A binder for this site faces a mixed chemical problem. The surface is built from helices, loops and a little strand, with acidic, basic and hydrophobic side chains close together. Covering its nonpolar parts also takes water away from nearby charges, which then need new partners. The target is an HPr domain-containing protein from Fusibacter, possibly just one domain of it, and the binder is an antibody Fv.

Target sequence: MKFTINDAYGIHARVATQIVNLVDLYSGALILVVNGKRASGSSIIGLMQLETRKGDIVSLEYLKPMKNQFEFEKLLSKIIEG

Starting Fv: VH: EVKLEESGGGLVQPGGSMKLSCAASGFNFGNQDMDWVRQSPEKGLEWVAEIYSKLRNYAIHYAESVKGRFTVSRDDSKSSVYLQMNSLRAEDTGIYYCSGKALTYWGQGTLVTVSA VL: QVVLTQSPGIMSASPGEKVTITCSASSSVYNMYWFQQKPGTSPKLWIYSTSNLVSGVPARFRGSGSGTSYSLTISRMEAEDAATYYCQQDDGLPETFGGGTKLEIK

Here is the predicted structure of the unmutated complex.
Amino acid sequence: MKFTINDAYGIHARVATQIVNLVDLYSGALILVVNGKRASGSSIIGLMQLETRKGDIVSLEYLKPMKNQFEFEKLLSKIIEG
Amino acid sequence: EVKLEESGGGLVQPGGSMKLSCAASGFNFGNQDMDWVRQSPEKGLEWVAEIYSKLRNYAIHYAESVKGRFTVSRDDSKSSVYLQMNSLRAEDTGIYYCSGKALTYWGQGTLVTVSA
Amino acid sequence: QVVLTQSPGIMSASPGEKVTITCSASSSVYNMYWFQQKPGTSPKLWIYSTSNLVSGVPARFRGSGSGTSYSLTISRMEAEDAATYYCQQDDGLPETFGGGTKLEIK
Repeated sequence: MKFTINDAYGIHARVATQIVNLVDLYSGALILVVNGKRASGSSIIGLMQLETRKGDIVSLEYLKPMKNQFEFEKLLSKIIEG
Repeated sequence: EVKLEESGGGLVQPGGSMKLSCAASGFNFGNQDMDWVRQSPEKGLEWVAEIYSKLRNYAIHYAESVKGRFTVSRDDSKSSVYLQMNSLRAEDTGIYYCSGKALTYWGQGTLVTVSA
Repeated sequence: QVVLTQSPGIMSASPGEKVTITCSASSSVYNMYWFQQKPGTSPKLWIYSTSNLVSGVPARFRGSGSGTSYSLTISRMEAEDAATYYCQQDDGLPETFGGGTKLEIK
């Protein structure tokens, strides 16, 4: 699934923290890919270093299976797309 | 090395009770959701129950066919999950597997036979 | 509850032959999961999230599909691929499995 960033400042510290907490809640291991740049969904600093902005498209690369992946992606959409 | 080992299966009469155990090792059990899945020639693979980790408040769900008769539980200090089966029926016959990490890890299974 | 119907129930393939196993869902699902089971062993997760191969699964396997129609494909059958394959969904409760496809080597 792909996500369009809606926050005016992209994936900044608060958004990055919400993403990392959600990934941890689902015991996930995944990479966010934006404009060819990659960051671990478990790294607040890595996510901020993607240097995203409103309108950028986020895609996910799963490193292992996730239970309830559909539910996770719905919650992630609320964080990223607002 | 990840290992799941089920035990407690055997022969039981209809209406009887049985408790299955699953001992886990080789992964962080306390953070993993656990499932029971059974298999029979007639119904194939059938999900039975799940118990979430402490991360999701140990939430529990059952298949409709076993609700009210089966109870799943876990003991994180022993890295174990359990299935208490009451009011057993012939259709509960099958191999019972415990499974973890989004059905990535499976035990070898324990056979439950419910027969008069 | 989502009913998963696999086709065919049983099939044979020669070494090197392309194999396709299908899984049809009674209502739309978000992802499909595939398990391989050989006689006397427990099921093994083979493909997750529709198209992702579990580590160690040979690259000749491919998963695809969306909505109500999903498939597992083997580009070139090998003898070790003979097994029963099950599809599975966990979009909602209850989690359900397909009836299985027994794949035999000719």

All structures and outcomes here are computed, and none comes from an experiment. Numbering runs sequentially along each chain, without an antibody numbering scheme. Binder residues are marked VH or VL, and unmarked residues belong to the target. Each step edits the template, the best design so far. The first template is the starting Fv, which the model cannot place on the target with confidence.

## Step 1: CDR-H2 and CDR-L3

What follows from VH L55V + VH R56K + VL D91S?

Prediction: The calculation disfavors the combination. The edits shorten a hydrophobic side chain, exchange one base for another and remove an acid. Neither design has a reliable pose, so contacts cannot explain the difference. The template stays.

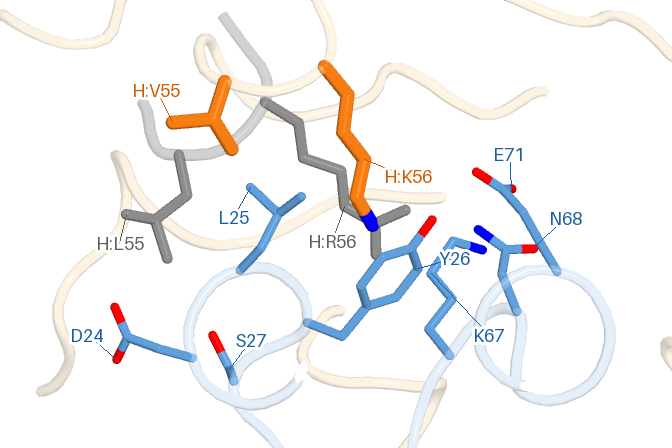
VH L55V and VH R56K are shown near target D24, L25, Y26 and E71, with old side chains gray, new ones orange and target residues blue. These views use one predicted model apiece and draw its polar contacts as dashes; the discussion ignores those that don't recur across predictions.

## Step 2: A charge in CDR-H2

How does VH L55R fare alone?

Prediction: This variant is expected to be a stronger binder. The Fv now takes a defined pose, in which VH R55 forms a salt bridge with the helical residue D24 and a hydrogen bond to its backbone. Leucine's side chain can do neither, so arginine plausibly helps to anchor this previously unsettled design. The variant becomes the template.

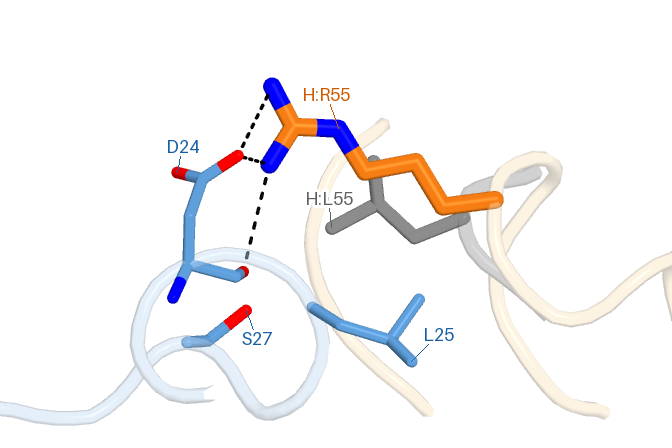
VH L55R is shown with target D24, L25 and S27.

## Step 3: Acids to amides in CDR-L3

What is the effect of VL D90N + VL D91N?

Prediction: The pair is computed to be unfavorable, and the pose becomes uncertain. In the template, VL D90 grazes K67 and N68, while VL D91 rests against F70. Asparagine keeps roughly the same shape but has no charge, so weaker attraction to K67 is one possible cause. The two edits cannot be judged separately, and both are dropped.

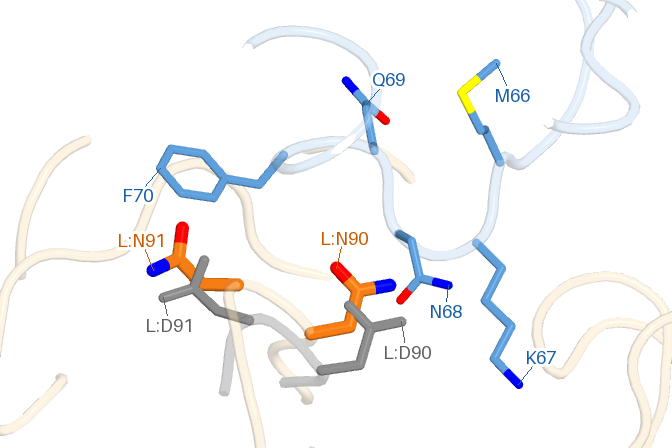
VL D90N and VL D91N are shown with target K67, N68, Q69 and F70.

## Step 4: CDR-H1, CDR-H2 and CDR-L1

What happens with VH D33R + VH Y52K + VL Y30P?

Prediction: By the model, this design is far less likely to bind, and it has no dependable placement. In the template, VH D33 and VH Y52 both lie against K67, and VH Y52 hydrogen-bonds to N68. Putting positive charges at both positions may repel that lysine. Proline also removes the VL Y30 ring, which covers F70 and E73, and the hydroxyl that bonds to E73. Any of these changes could be responsible, and none is kept.

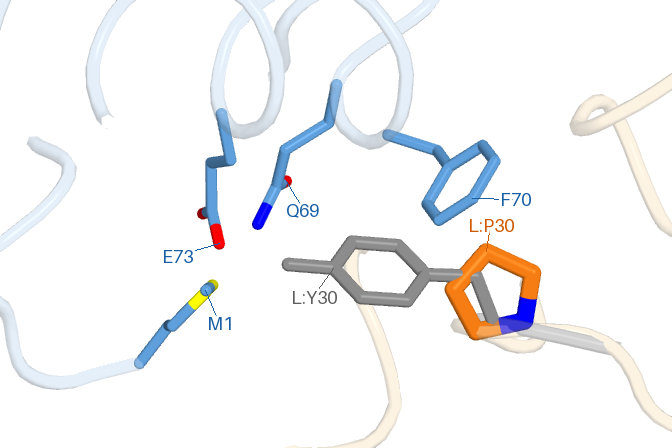
VL Y30P is shown near target F70 and E73, with the variant laid onto the earlier design's pose.

## Step 5: CDR-H3, CDR-L1 and CDR-L2

How does the model respond to VH A102F + VL N31S + VL S49T?

Prediction: The set is strongly disfavored, and no clear pose survives. VH A102 fits against the target loop at P65, M66 and K67, where a phenyl ring may be too large. VL S49 hydrogen-bonds to Q69, and VL N31 only brushes that residue. Crowding at VH 102 is a reasonable inference, though the VL edits may contribute. The template is unchanged.

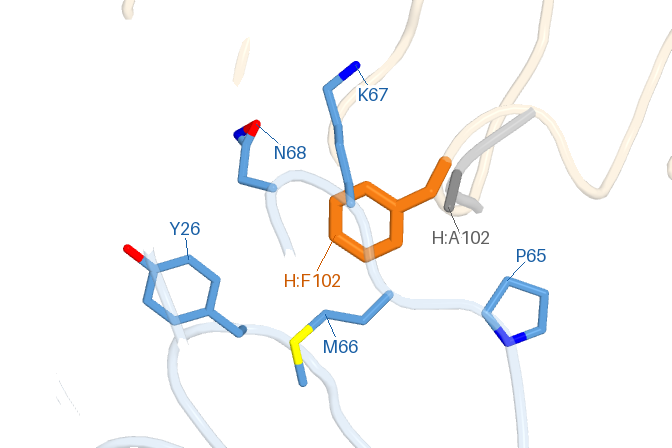
VH A102F is shown near target P65, M66 and K67, with the variant laid onto the earlier design's pose.

## Step 6: A charge reversal and a larger ring

Where does VH R55E + VL Y30W lead?

Prediction: A much weaker binder is expected, with no settled pose. Glutamate puts a negative charge where VH R55 pairs with D24, which probably turns attraction into repulsion. Tryptophan is bulkier than VL Y30 and lacks the hydroxyl that bonds to E73. Either edit could account for the loss, and both are discarded.

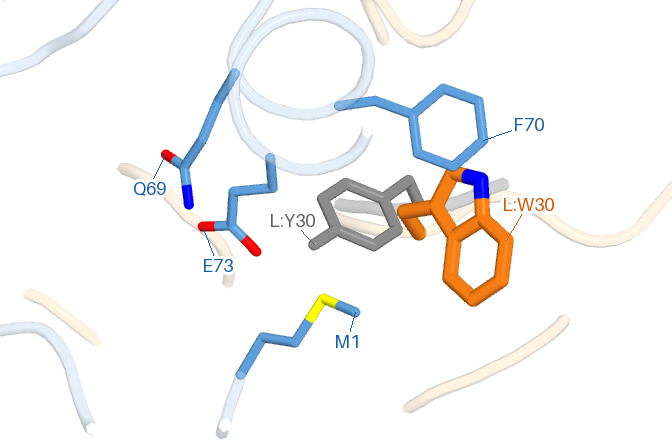
VL Y30W is shown near target F70 and E73, with the variant laid onto the earlier design's pose.

## Step 7: Charges in CDR-H1 and CDR-L3

What comes of VH N31K + VH Q32E + VL E95Q?

Prediction: The calculation favors this set. VH 31 keeps its backbone hydrogen bond to S27, and VH 32, previously without a steady contact, now just reaches S27. VL 95 gives up its salt bridge with K67 and retains only a light touch. These contacts do not explain the gain, although they suggest that this particular salt bridge is dispensable. All three edits enter the template.

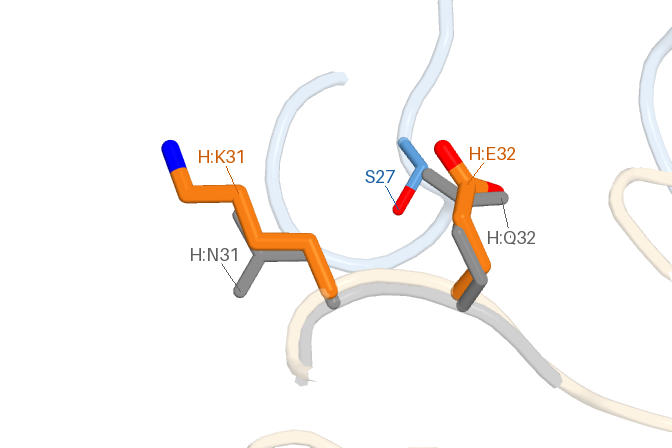
VH N31K and VH Q32E are shown with target S27.

## Step 8: Two tyrosines and an acid

What is the result of VH D35Q + VH Y52I + VL Y48I?

Prediction: The combination is computed to be highly unfavorable, and the model loses confidence in the pose. In the template, VH D35 forms a salt bridge with K67, and VH Y52 lies against K67 while bonding to N68. The framework residue VL Y48 covers K64 and P65. Glutamine lacks the charge, and isoleucine offers neither a flat ring nor a hydroxyl, so the target loop probably loses support from several sides. The template stands.

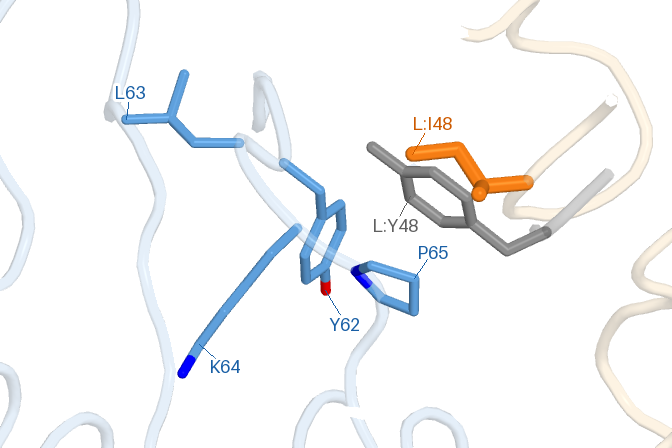
VL Y48I is shown with target Y62, L63, K64 and P65.

## Step 9: Rings in CDR-H2 and CDR-L1

How does VH R56H + VL N31Y compare with the template?

Prediction: Binding is less likely, by the model. VL Y31 goes well beyond asparagine's faint contact with Q69, lying against Q69 and E73 and hydrogen-bonding to E73 and the M1 backbone. VH H56 stays against L25 and bonds to its backbone, but lacks arginine's contact with Y26 and salt bridge with E71. VH R55 also loses its packing against D24. The VH losses may outweigh the VL gains, though neither edit is tested alone. Both are set aside.

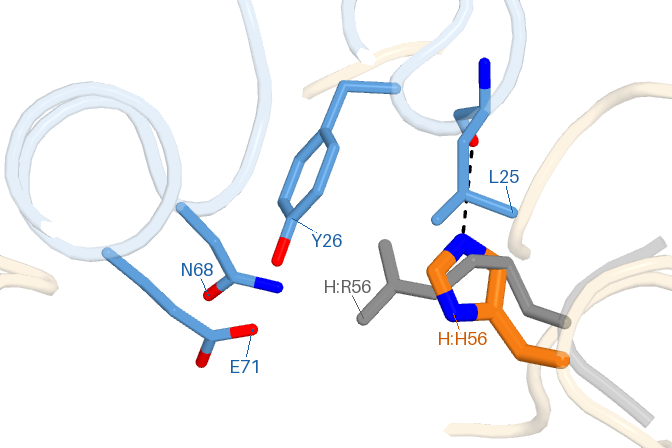
VH R56H is shown with target L25, Y26 and E71.

## Step 10: CDR-L1, framework and CDR-L2

What does VL Y33W + VL Y48T + VL S49A do?

Prediction: This design is expected to bind much more weakly. VL T48 no longer holds K64 and P65, and VL A49, unable to keep serine's hydrogen bond to Q69, merely skims P65. VL W33 settles against P65, whereas the tyrosine lightly touched M66 and Q69.

The whole pose shifts. VL D90 and VL D91 gain backbone bonds to N68 and Q69, respectively, and VL D90 presses against K67. Meanwhile, VH K31 loses its bond to S27, VH D33 leaves K67 and VH R55 leaves L25. The new contacts appear to be a poor trade, and the template is retained.

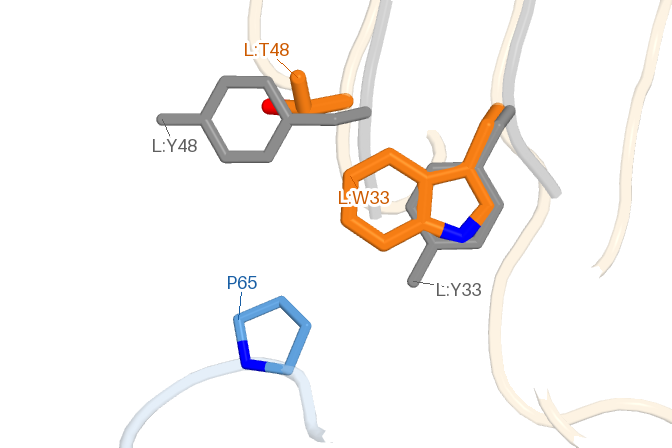
VL Y48T and VL Y33W are shown with target P65, with the old binder laid onto the new pose.

## Step 11: A longer acid in CDR-L3

What difference does VL D90E make?

Prediction: The edit is computed to be favorable. In the current template, VL D90 hydrogen-bonds to the backbone of N68. Glutamate keeps that bond, adds one to the backbone of Q69 and lies along K67. Since the charge is unchanged, the extra methylene probably helps by carrying the carboxylate closer to the backbone NH groups. VL E90 is carried forward.

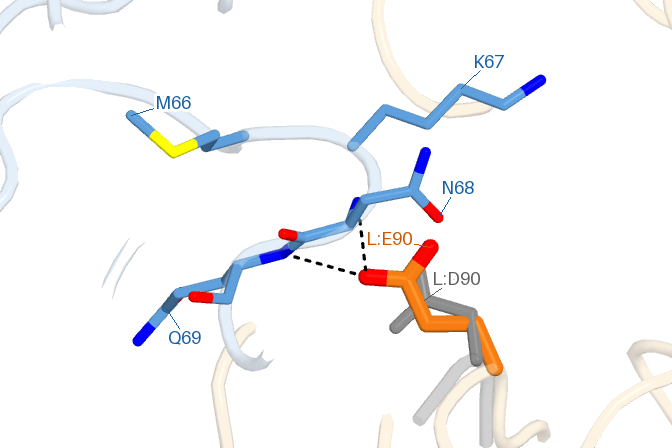
VL D90E is shown with target K67, N68 and Q69.

## Step 12: CDR-H1 and CDR-H3

What is the outcome of VH D33F + VH T104S?

Prediction: The model rates this variant as more likely to bind. VH D33 contacted only K67, whereas phenylalanine spans Y26, S27 and K67. A ring suits both the aromatic Y26 and the nonpolar stem of a lysine. VH 104 stays in marginal contact with P65, so VH F33 is the likelier contributor, though it is not isolated.

Nearby, VH E32 gains a hydrogen bond to S27, and VH R56 gains one to the L25 backbone. VH R56 also loses Y26 and its salt bridge with E71, and VH Y52 comes off K67, so those contacts seem replaceable. Both edits join the template.

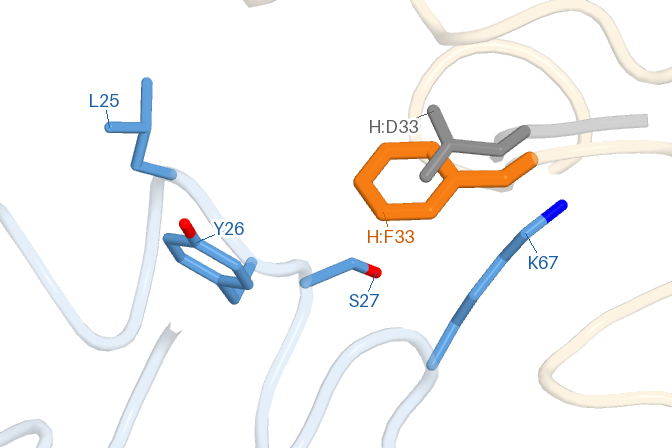
VH D33F is shown with target Y26, S27 and K67.

## Step 13: Like-for-like charges in VH

How does VH D35E + VH R55K perform?

Prediction: The pair is disfavored by the calculation. VH E35 keeps the salt bridge with K67 and adds packing against it. VH K55, like arginine, lies against D24 and L25 and pairs with D24. VH Y52 regains K67 and VH R56 regains E71, while VH E32 loses its bond to S27. The contacts offer no clear explanation, and preserving charge evidently does not guarantee the same result. Neither edit is adopted.

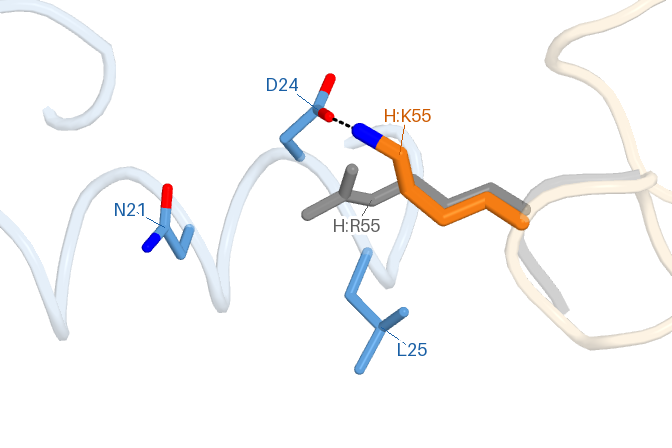
VH R55K is shown with target N21, D24 and L25.

## Step 14: Two basic residues in VH

What happens with VH R55L + VH K101G?

Prediction: A stronger binder is expected. VH L55 gives up the salt bridge with D24 but still sits against D24 and L25. VH K101 bonded to the S27 backbone and lay against K64, whereas glycine has only a slight contact with P65.

Removing a lysine beside K64 may relieve repulsion, and VH K31 pairs with D24 in the resulting design. The arginine that helped in step 2 may therefore be unnecessary in this more developed interface. Neither edit can take the credit alone, and both pass into the template.

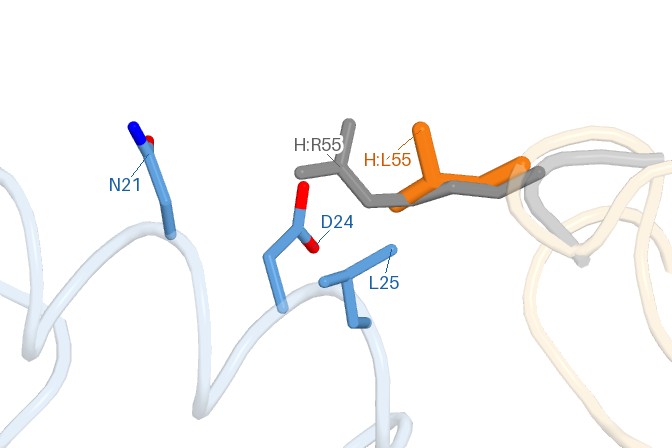
VH R55L is shown with target N21, D24 and L25.

## Step 15: A shorter acid in CDR-L3

What does VL E90D do in this background?

Prediction: The edit is computed to be unfavorable. Aspartate loses glutamate's bonds to the N68 and Q69 backbone and only grazes K67 and N68. VH Y52 regains contact with K67, apparently without making up the loss. Together with step 11, this suggests that reach matters at VL 90. The template keeps its glutamate.

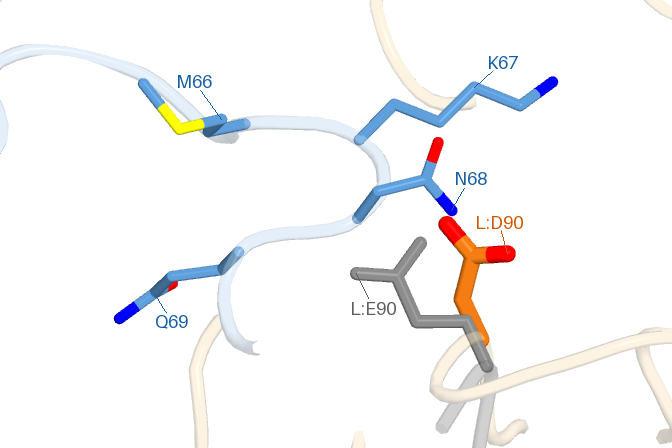
VL E90D is shown with target K67, N68 and Q69.

## The resulting design

The best design overall comes from step 14. It carries VH N31K + VH Q32E + VH D33F + VH K101G + VH T104S + VL D90E + VL E95Q, with VH 55 back at its original leucine. The calculation strongly favors it over the start and models its interface with confidence.

Final Fv: VH: EVKLEESGGGLVQPGGSMKLSCAASGFNFGKEFMDWVRQSPEKGLEWVAEIYSKLRNYAIHYAESVKGRFTVSRDDSKSSVYLQMNSLRAEDTGIYYCSGGALSYWGQGTLVTVSA VL: QVVLTQSPGIMSASPGEKVTITCSASSSVYNMYWFQQKPGTSPKLWIYSTSNLVSGVPARFRGSGSGTSYSLTISRMEAEDAATYYCQQEDGLPQTFGGGTKLEIK

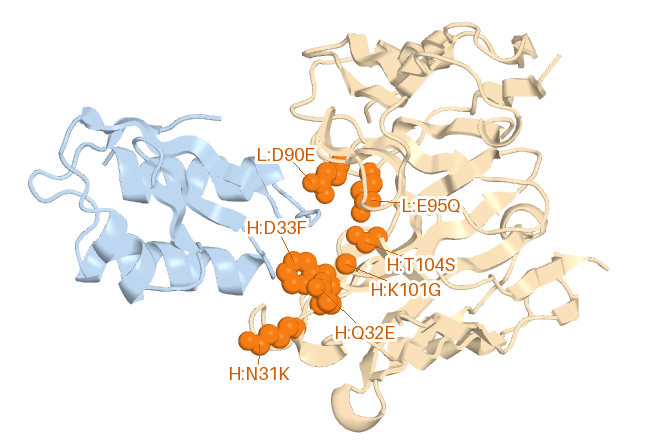
The whole final complex is shown with the target pale blue, the binder pale orange and the side chains that differ from the start as orange spheres.

## What this target wants

The predictions favor a binder that surrounds the loop from K64 to N68. K67 takes salt bridges from VH D35 and VH E50, with VH F33 alongside and the small VH A102 against P65, M66 and K67. At VL 90 they favor glutamate, which is long enough to bond to the backbone of N68 and Q69. This is the best-supported preference, since it is tested alone in both directions.

Tyrosines supply rings and hydroxyls around this core: VH Y52 at N68, VL Y30 at F70 and E73, and VL Y48 at Y62, K64 and P65. VL L45 adds nonpolar contact with P65, and VL S49 offers a small hydroxyl to Q69. On the other flank, VH K31 pairs with D24, VH E32 engages S27 and K64, and VH L55 and VH R56 cover L25.

The predictions argue against positive charges beside K67, an acid facing D24, bulk at VH 102 and replacement of those interface tyrosines. These cautions come from combined edits, so each is an inference. Extra contacts or salt bridges alone do not reliably make a design more favorable.